# Substitutions in a minibinder against phosphoglycerate kinase

The target is phosphoglycerate kinase from Thermotogaceae.

Target sequence: MKIFLVRHARTDWNDLGLWQGNCDVPLNRAGFEEARKIAERFSKQNVQIVYSSPLSRAHQTAKVISEMLKVPVVLDERLKECEISLWNGLTMQETLQRFEREYLIWSTDPAAQIDGVESLQNVQNRIVQFFNELLQKSFESVVVVSHALSLRTLICWVLRLSLTEHRNFKLDNGSVSLIEFQDRIRLVYLNDTCHLDQNNL

Starting binder sequence: SATELDRRILDRLRAAGLEGFTVEDVRAMELVSQEKADDSGTIILRYELEADNSDPKNPERAEVEIEVDPDGNLTIRARKL

Here is the predicted structure of the unmutated complex.
């Protein structure tokens, strides 16, 4: 099975450097253009289904892919971004100004229990549960549309990395990463944006 | 109980030769400044702390600096004051 991991396309809050979490921020105009380029990348792949986070930015990205490829979209709550209610809509500077201790604890301890912020361990547990269920299906190629933190926790699990290492690699908006499953799970490539190169922003 | 943050800070204090500090001292450290390092978006947090079990006439004091880069990565440094 080929599993194509897609980080949703761009929103205005991405451009402003704001934490989004489970705030239902939609794609912007550039994000819809990126979503079309993502969909075109899959036009010669035998993609059978698109799984998506139900958050608008992911679902809208998935819909553009689904409509171009003529395949169904299935929403799954376990693909949602990390909940970060405590600092949603803040920049990193504002987050550290108001919540520096909470942020430093959360970022260094994946299991930390902080009111208004989901632990990275909990994010990994739910996305890995989804992924293990997906691996039991008989699809040849699938697309999974999710978010930066949620996909990073999955990739850490695939590579047997500690969750404290989740920032050691990038996942850009509209990027594609490929996992293959046969006898074992392999990461084939990470953070590929070649389909976006003509969009020099 | 000691957090991973507390352990990382203690490790930097010990690496700087500052072995008199406890987890309680680290938890009580005072944020004294927050500033942008440069145009990169890196933010520097500076803390001061004093070892409770040090000599009151000559207390052991340290600065802890935590850099937060634009991606949220932490770099922790410690030095004697």
């Amino acid at each position: 099975m080929k599993i194509f991991l897609v980080r949703h396309a761009r929103t205005d809050w991405n451009d402003l450097g704001l934490w989004q979490g489970n705030c239902d921020v939609p794609l912007n105009r550039a994000g819809f253009e990126e979503a079309r380029k993502i969909a075109e990348r899959f036009s010669k792949q035998n993609v059978q289904i698109v799984y998506s986070s139900p958050l608008s930015r992911a679902h809208q990205t998935a819909k553009v892919i689904s409509e171009m490829l003529k395949v169904p979209v299935v929403l799954d709550e376990r693909l949602k971004e990390c909940e970060i209610s405590l600092w949603n809509g803040l920049t990193m500077q504002e987050t550290l100004q108001r919540f520096e201790r909470e942020y430093l604890i959360w970022s260094t301890d994946p299991a930390a229990q902080i009111d208004g912020v989901e632990s990275l361990q909990n994010v990994q547990n739910r996305i890995v549960q989804f992924f293990n269920e997906l691996l039991q299906k008989s699809f040849e190629s699938v697309v999974v549309v999710s978010h930066a933190l949620s996909l990073r926790t999955l990739i850490c699990w695939v590579l047997r990395l500690s969750l404290t290492e989740h920032r050691n690699f990038k996942l850009d908006n509209g990027s594609v990463s490929l996992i293959e499953f046969q006898d074992r799970i392999r990461l084939v490539y990470l953070n590929d944006t070649c389909h976006l190169d003509q969009n020099n922003l | 109980s000691a957090t991973e943050l507390d352990r990382r800070i203690l490790d930097r204090l010990r690496a700087a030769g500052l072995e008199g500090f406890t987890v309680e001292d680290v938890r009580a450290m005072e944020l004294v400044s927050q500033e942008k390092a440069d145009d990169s978006g890196t933010i520097i947090l500076r803390y001061e702390l004093e070892a409770d079990n040090s000599d009151p006439k000559n207390p052991e004091r340290a600065e802890v600096e935590i850099e937060v880069d634009p991606d949220g990565n932490l770099t922790i440094r410690a030095r004697k004051l």

Every structure and every effect on binding described here is computed rather than measured.

## The face of the binder's sheet

Q: In trial 1, is the V68R variant predicted to gain or lose affinity?

A: It loses predicted affinity by a large margin. Binder V68, on strand 3, rests against target M92 and L96. With arginine there, no reliable bound arrangement emerges, perhaps because a long, charged side chain suits this hydrophobic patch poorly. The starting design remains the incumbent, the best design so far.

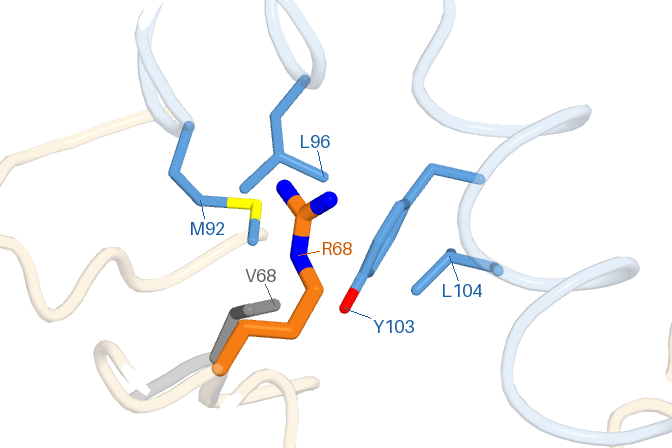
V68R overlaid on the earlier design's pose, with the old side chain gray, the new one orange, and target M92, L96, Y103 and L104 blue. Here and below, any dashes link polar atoms that lie close in one sampled model; the description keeps to bonds found in a majority of the models.

Q: True or false: in trial 2, V68E+D71G would favor binding relative to the incumbent.

A: False; it is predicted to disfavor binding and is dropped. Binder E68 keeps target M92 and hydrogen-bonds to target Y103, but leaves target L96. In the binder's loop, G71 loses the backbone hydrogen bond to target R167, and neighboring G72 and N73 lose contacts too. Either the new charge or a looser loop could be responsible.

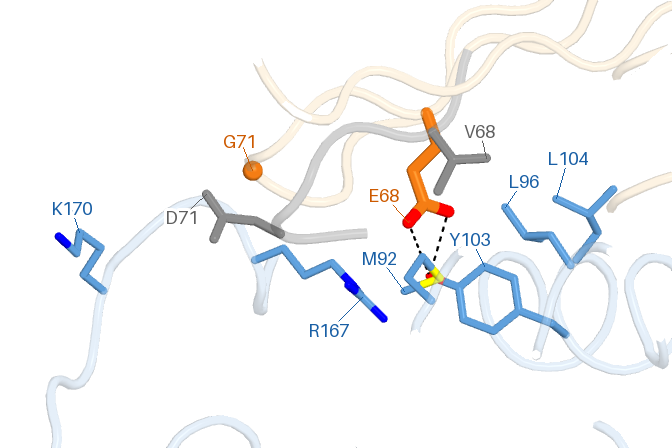
V68E+D71G with target M92, L96, Y103, L104, R167 and K170.

Q: If the L45Y variant of trial 3 were built, would it beat the incumbent at binding?

A: Probably not; it is predicted to fall far short. Binder L45, on strand 2, lies against target L104, whereas the tyrosine variant cannot be placed confidently. The larger, polar-tipped ring may not fit between the sheet and the target's helix. Leucine stays.

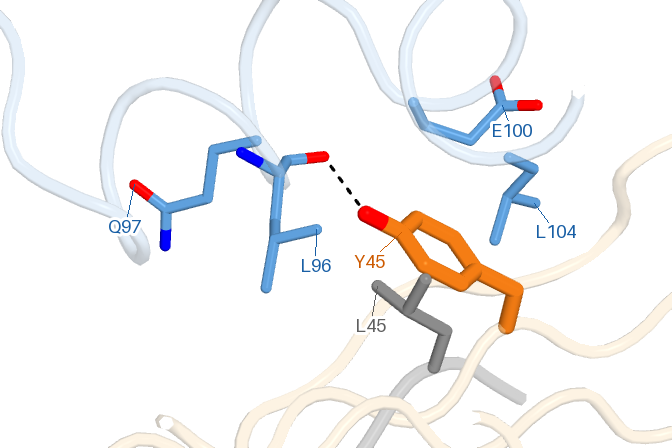
L45Y with target L96, Q97, E100 and L104.

Q: Is predicted binding preserved, improved or reduced following G72Y+L74T in trial 4?

A: Preserved, so the incumbent stands. On strand 4, binder Y72 trades a backbone hydrogen bond to target Y103 for packing against target W19 and M92. Binder L74 sits against target L104, but T74 only grazes target L104 and S107. Contacts also shift elsewhere, and the gains and losses may cancel.

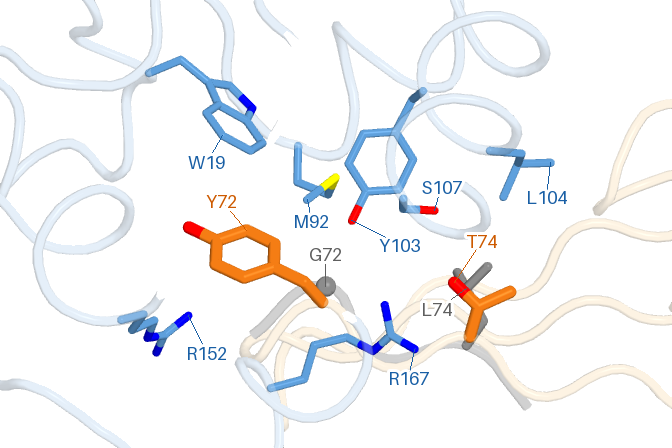
G72Y+L74T with target W19, M92, Y103, L104, S107, R152 and R167.

## Helix 1 and strands 2 and 4

Q: Does the L5G variant of trial 5 gain or lose predicted affinity?

A: It loses a great deal and is discarded. Binder L5, on helix 1, contacts target L104 and T108, and the glycine variant yields no dependable complex. Glycine removes the hydrophobic side chain and tends to destabilize helices; either could explain the result.

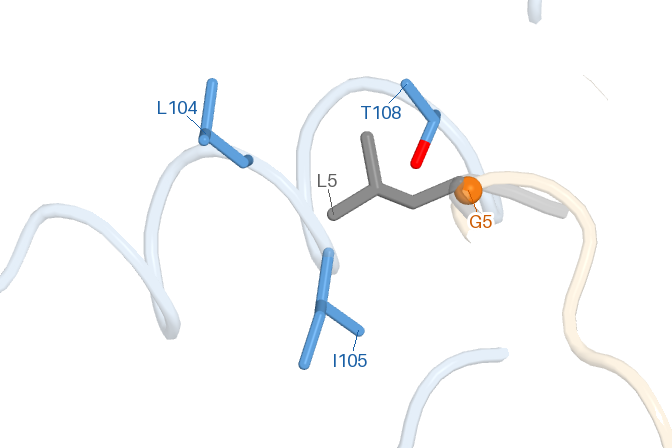
L5G overlaid on the earlier design's pose, with target L104, I105 and T108.

Q: True or false: G72W, in trial 6, would favor binding.

A: False; predicted binding is essentially unaffected, and glycine stays. Binder W72 keeps the backbone hydrogen bond to target Y103 and adds packing against target W19 and M92. There seems to be room for a large ring, but the contacts do not explain why it brings no benefit.

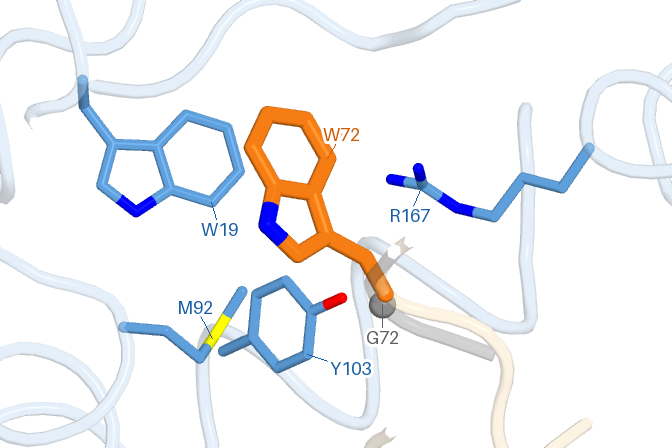
G72W with target W19, M92, Y103 and R167.

Q: Would the I43S variant of trial 7, once built, outperform the incumbent?

A: Probably not; their predicted binding is about even, so isoleucine remains. Binder I43, on strand 2, nestles against target M92, Q93 and L96, while serine only brushes the last two. This packing appears dispensable in the starting design.

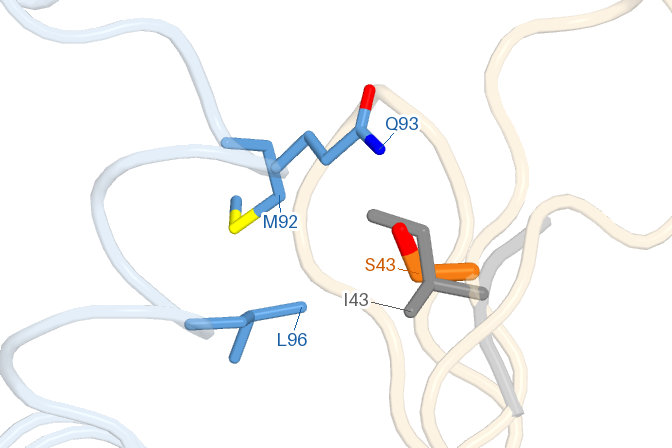
I43S with target M92, Q93 and L96.

Q: In trial 8, does E4N+L74G preserve, improve or reduce predicted binding?

A: It reduces it, and neither substitution is kept. On helix 1, binder position 4 shifts from target T108 to target D109, while binder G74 loses the packing against target L104. Losing that hydrophobic contact is a plausible cause, though the pair leaves the question open.

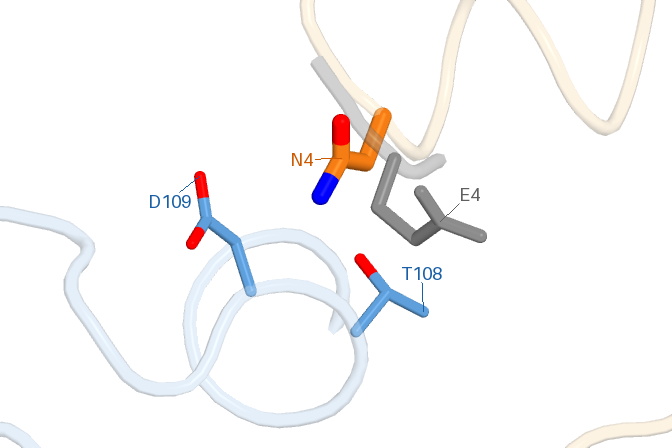
E4N with target T108 and D109.

## Along the target's helix

Q: Is the L31R+Q34I variant of trial 9 expected to gain or lose affinity?

A: It gains predicted affinity and becomes the incumbent. Both positions lie on strand 1. Binder L31 simply rests against target E100; R31 adds a salt bridge to it and a hydrogen bond to the backbone of target L96. Binder I34 gives up glutamine's hydrogen bond to the backbone of target Q93 but still meets target L96 and Q97. Elsewhere, binder Y47 reaches target E100, and binder R27 approaches the like-charged target R101. Charge pairing may drive the gain, but this trial isolates neither substitution.

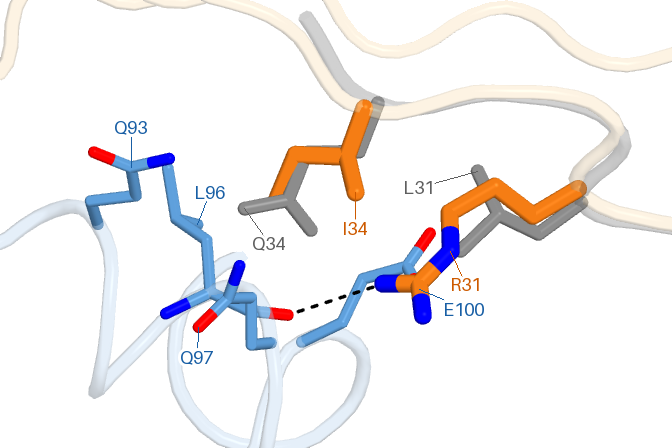
L31R+Q34I with target Q93, L96, Q97 and E100.

Q: True or false: relative to the new incumbent, L5I in trial 10 would favor binding.

A: True, by prediction, and it is carried forward. Binder I5 retains leucine's contacts with target L104 and T108, adding target I105 and a backbone hydrogen bond to target T108. Binder T3 also engages target R101 and I105, although binder L45 leaves target L104. Isoleucine branches closer to the backbone, which may seat this end of the helix more snugly.

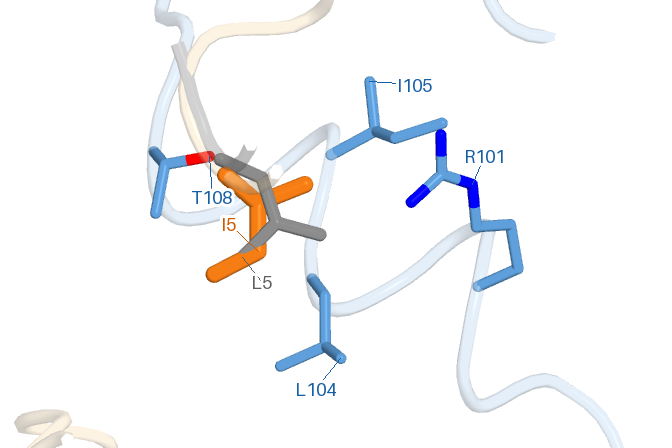
L5I with target R101, L104, I105 and T108.

## Across the binder's strands

Q: Assuming the I66A variant of trial 11 were built, would it beat the incumbent?

A: Probably not; its predicted binding falls short, so isoleucine stays. Binder I66, on strand 3, presses against target L104. Alanine makes no consistent target contact and is presumably too short to cover that leucine.

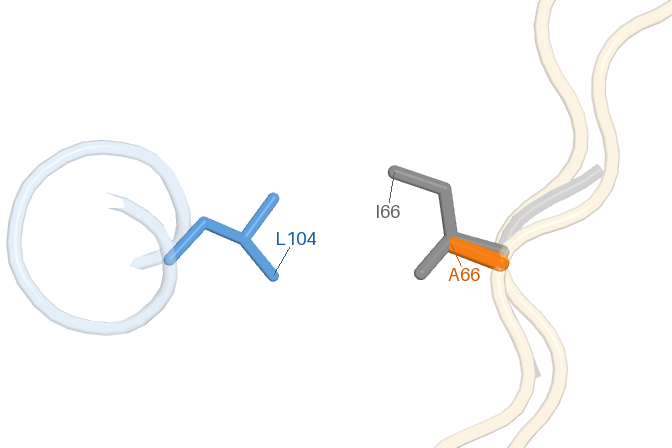
I66A with target L104.

Q: Is predicted binding preserved, improved or reduced after I43S+G72P in trial 12?

A: Greatly reduced, and the pair is dropped. Binder S43 only skims the target residues that isoleucine covers. Binder P72 loses glycine's backbone hydrogen bonds to target Y103 and R167, and new contacts elsewhere do not compensate. Since I43S is neutral in the starting design, proline is the likelier cause. Its rigid backbone may be the problem, as trial 4 loses the bond to target Y103 without a net penalty.

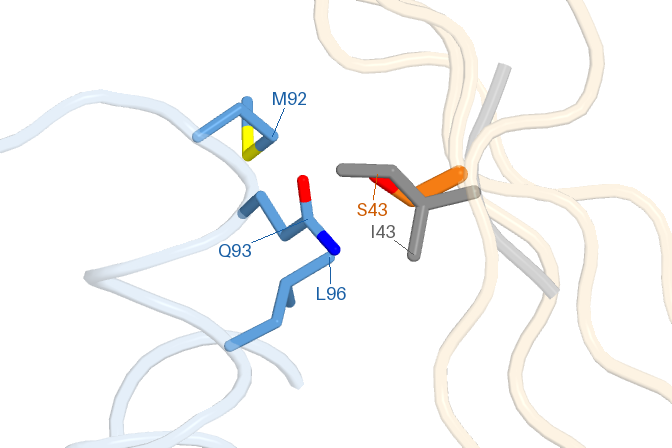
I43S with target M92, Q93 and L96.

Q: Does the R31L variant of trial 13 gain or lose predicted affinity?

A: It loses heavily, so arginine stays. Leucine cannot reproduce binder R31's salt bridge to target E100 or its hydrogen bond to the backbone of target L96, and no convincing bound structure results. This reversion isolates R31 as important in the incumbent. The starting design does dock with leucine, so the dependence appears to vary with the surrounding sequence.

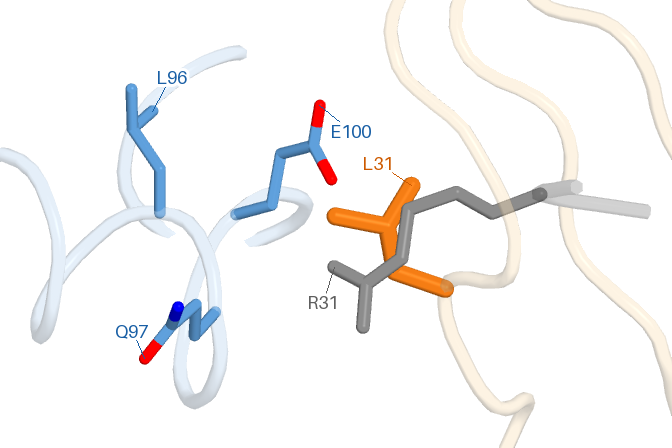
R31L with target L96, Q97 and E100.

## Around target T108 and E100

Q: True or false: E4I+Y47H, in trial 14, would favor binding.

A: True; predicted binding improves, making this the incumbent. Binder I4 keeps glutamate's contact with target T108 and extends to target D109, perhaps also relieving repulsion between acids. On strand 2, binder H47 touches and hydrogen-bonds to target E100, just as tyrosine does. Binder R31 gains contacts with target Q97, while binder T3 and I5 lose their hydrogen bonds to the target. Neither substitution can be credited alone.

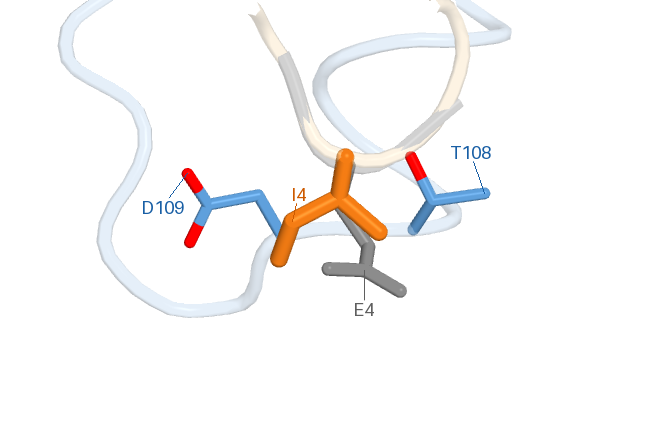
E4I with target T108 and D109.

Q: If built, would the R8S+L74F variant of trial 15 beat the incumbent?

A: Probably not; it is expected to bind less well and is set aside. Binder R8, on helix 1, only grazes target T108, and serine makes no stable contact. Binder F74 keeps target L104 and spreads onto target S107 and T108, but binder D71 loses its salt bridge to target K170. The ring may displace the nearby loop, although R8S could also contribute.

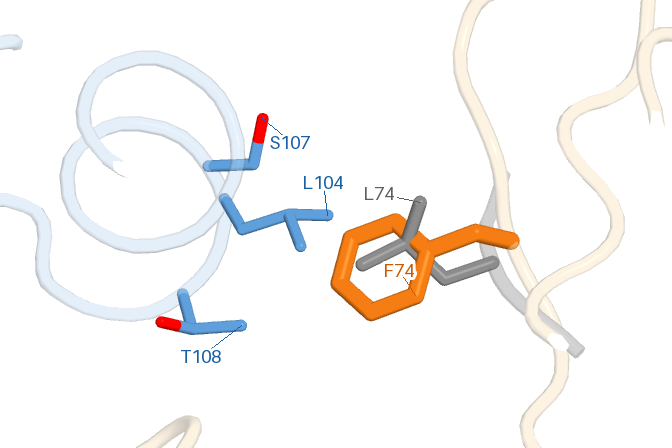
L74F with target L104, S107 and T108.

## The whole interface

The best design comes from trial 14 and carries E4I+L5I+L31R+Q34I+Y47H. Its interface is confidently modelled, and its predicted binding is far better than that of the starting design.

Final binder sequence: SATIIDRRILDRLRAAGLEGFTVEDVRAMERVSIEKADDSGTIILRHELEADNSDPKNPERAEVEIEVDPDGNLTIRARKL

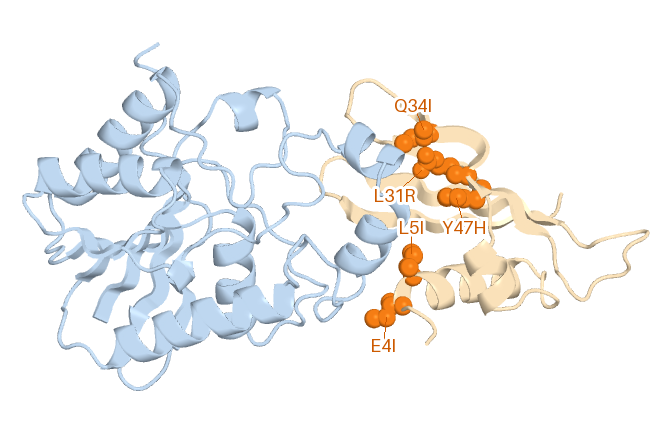
The final complex, with the target pale blue, the binder pale orange, and side chains that differ from the start as orange spheres.

The predictions favor aliphatic side chains against the target's helical surface around L96, L104 and I105: isoleucine at binder positions 5 and 66, leucine at 45 and valine at 68. They also favor arginine at binder position 31, paired with target E100. Binder I4, I34 and H47 belong to successful pairs, with their individual contributions unresolved. Leucine is a reasonable choice at binder position 74, where pairs containing glycine or phenylalanine fare worse and a pair containing threonine only ties.

In the starting design, serine at 43 and an aromatic ring at 72 are tolerated without predicted benefit. The predictions argue against trimming binder positions 5 or 66, placing tyrosine at 45, introducing charge at 68, or returning 31 to leucine, and probably against proline at 72.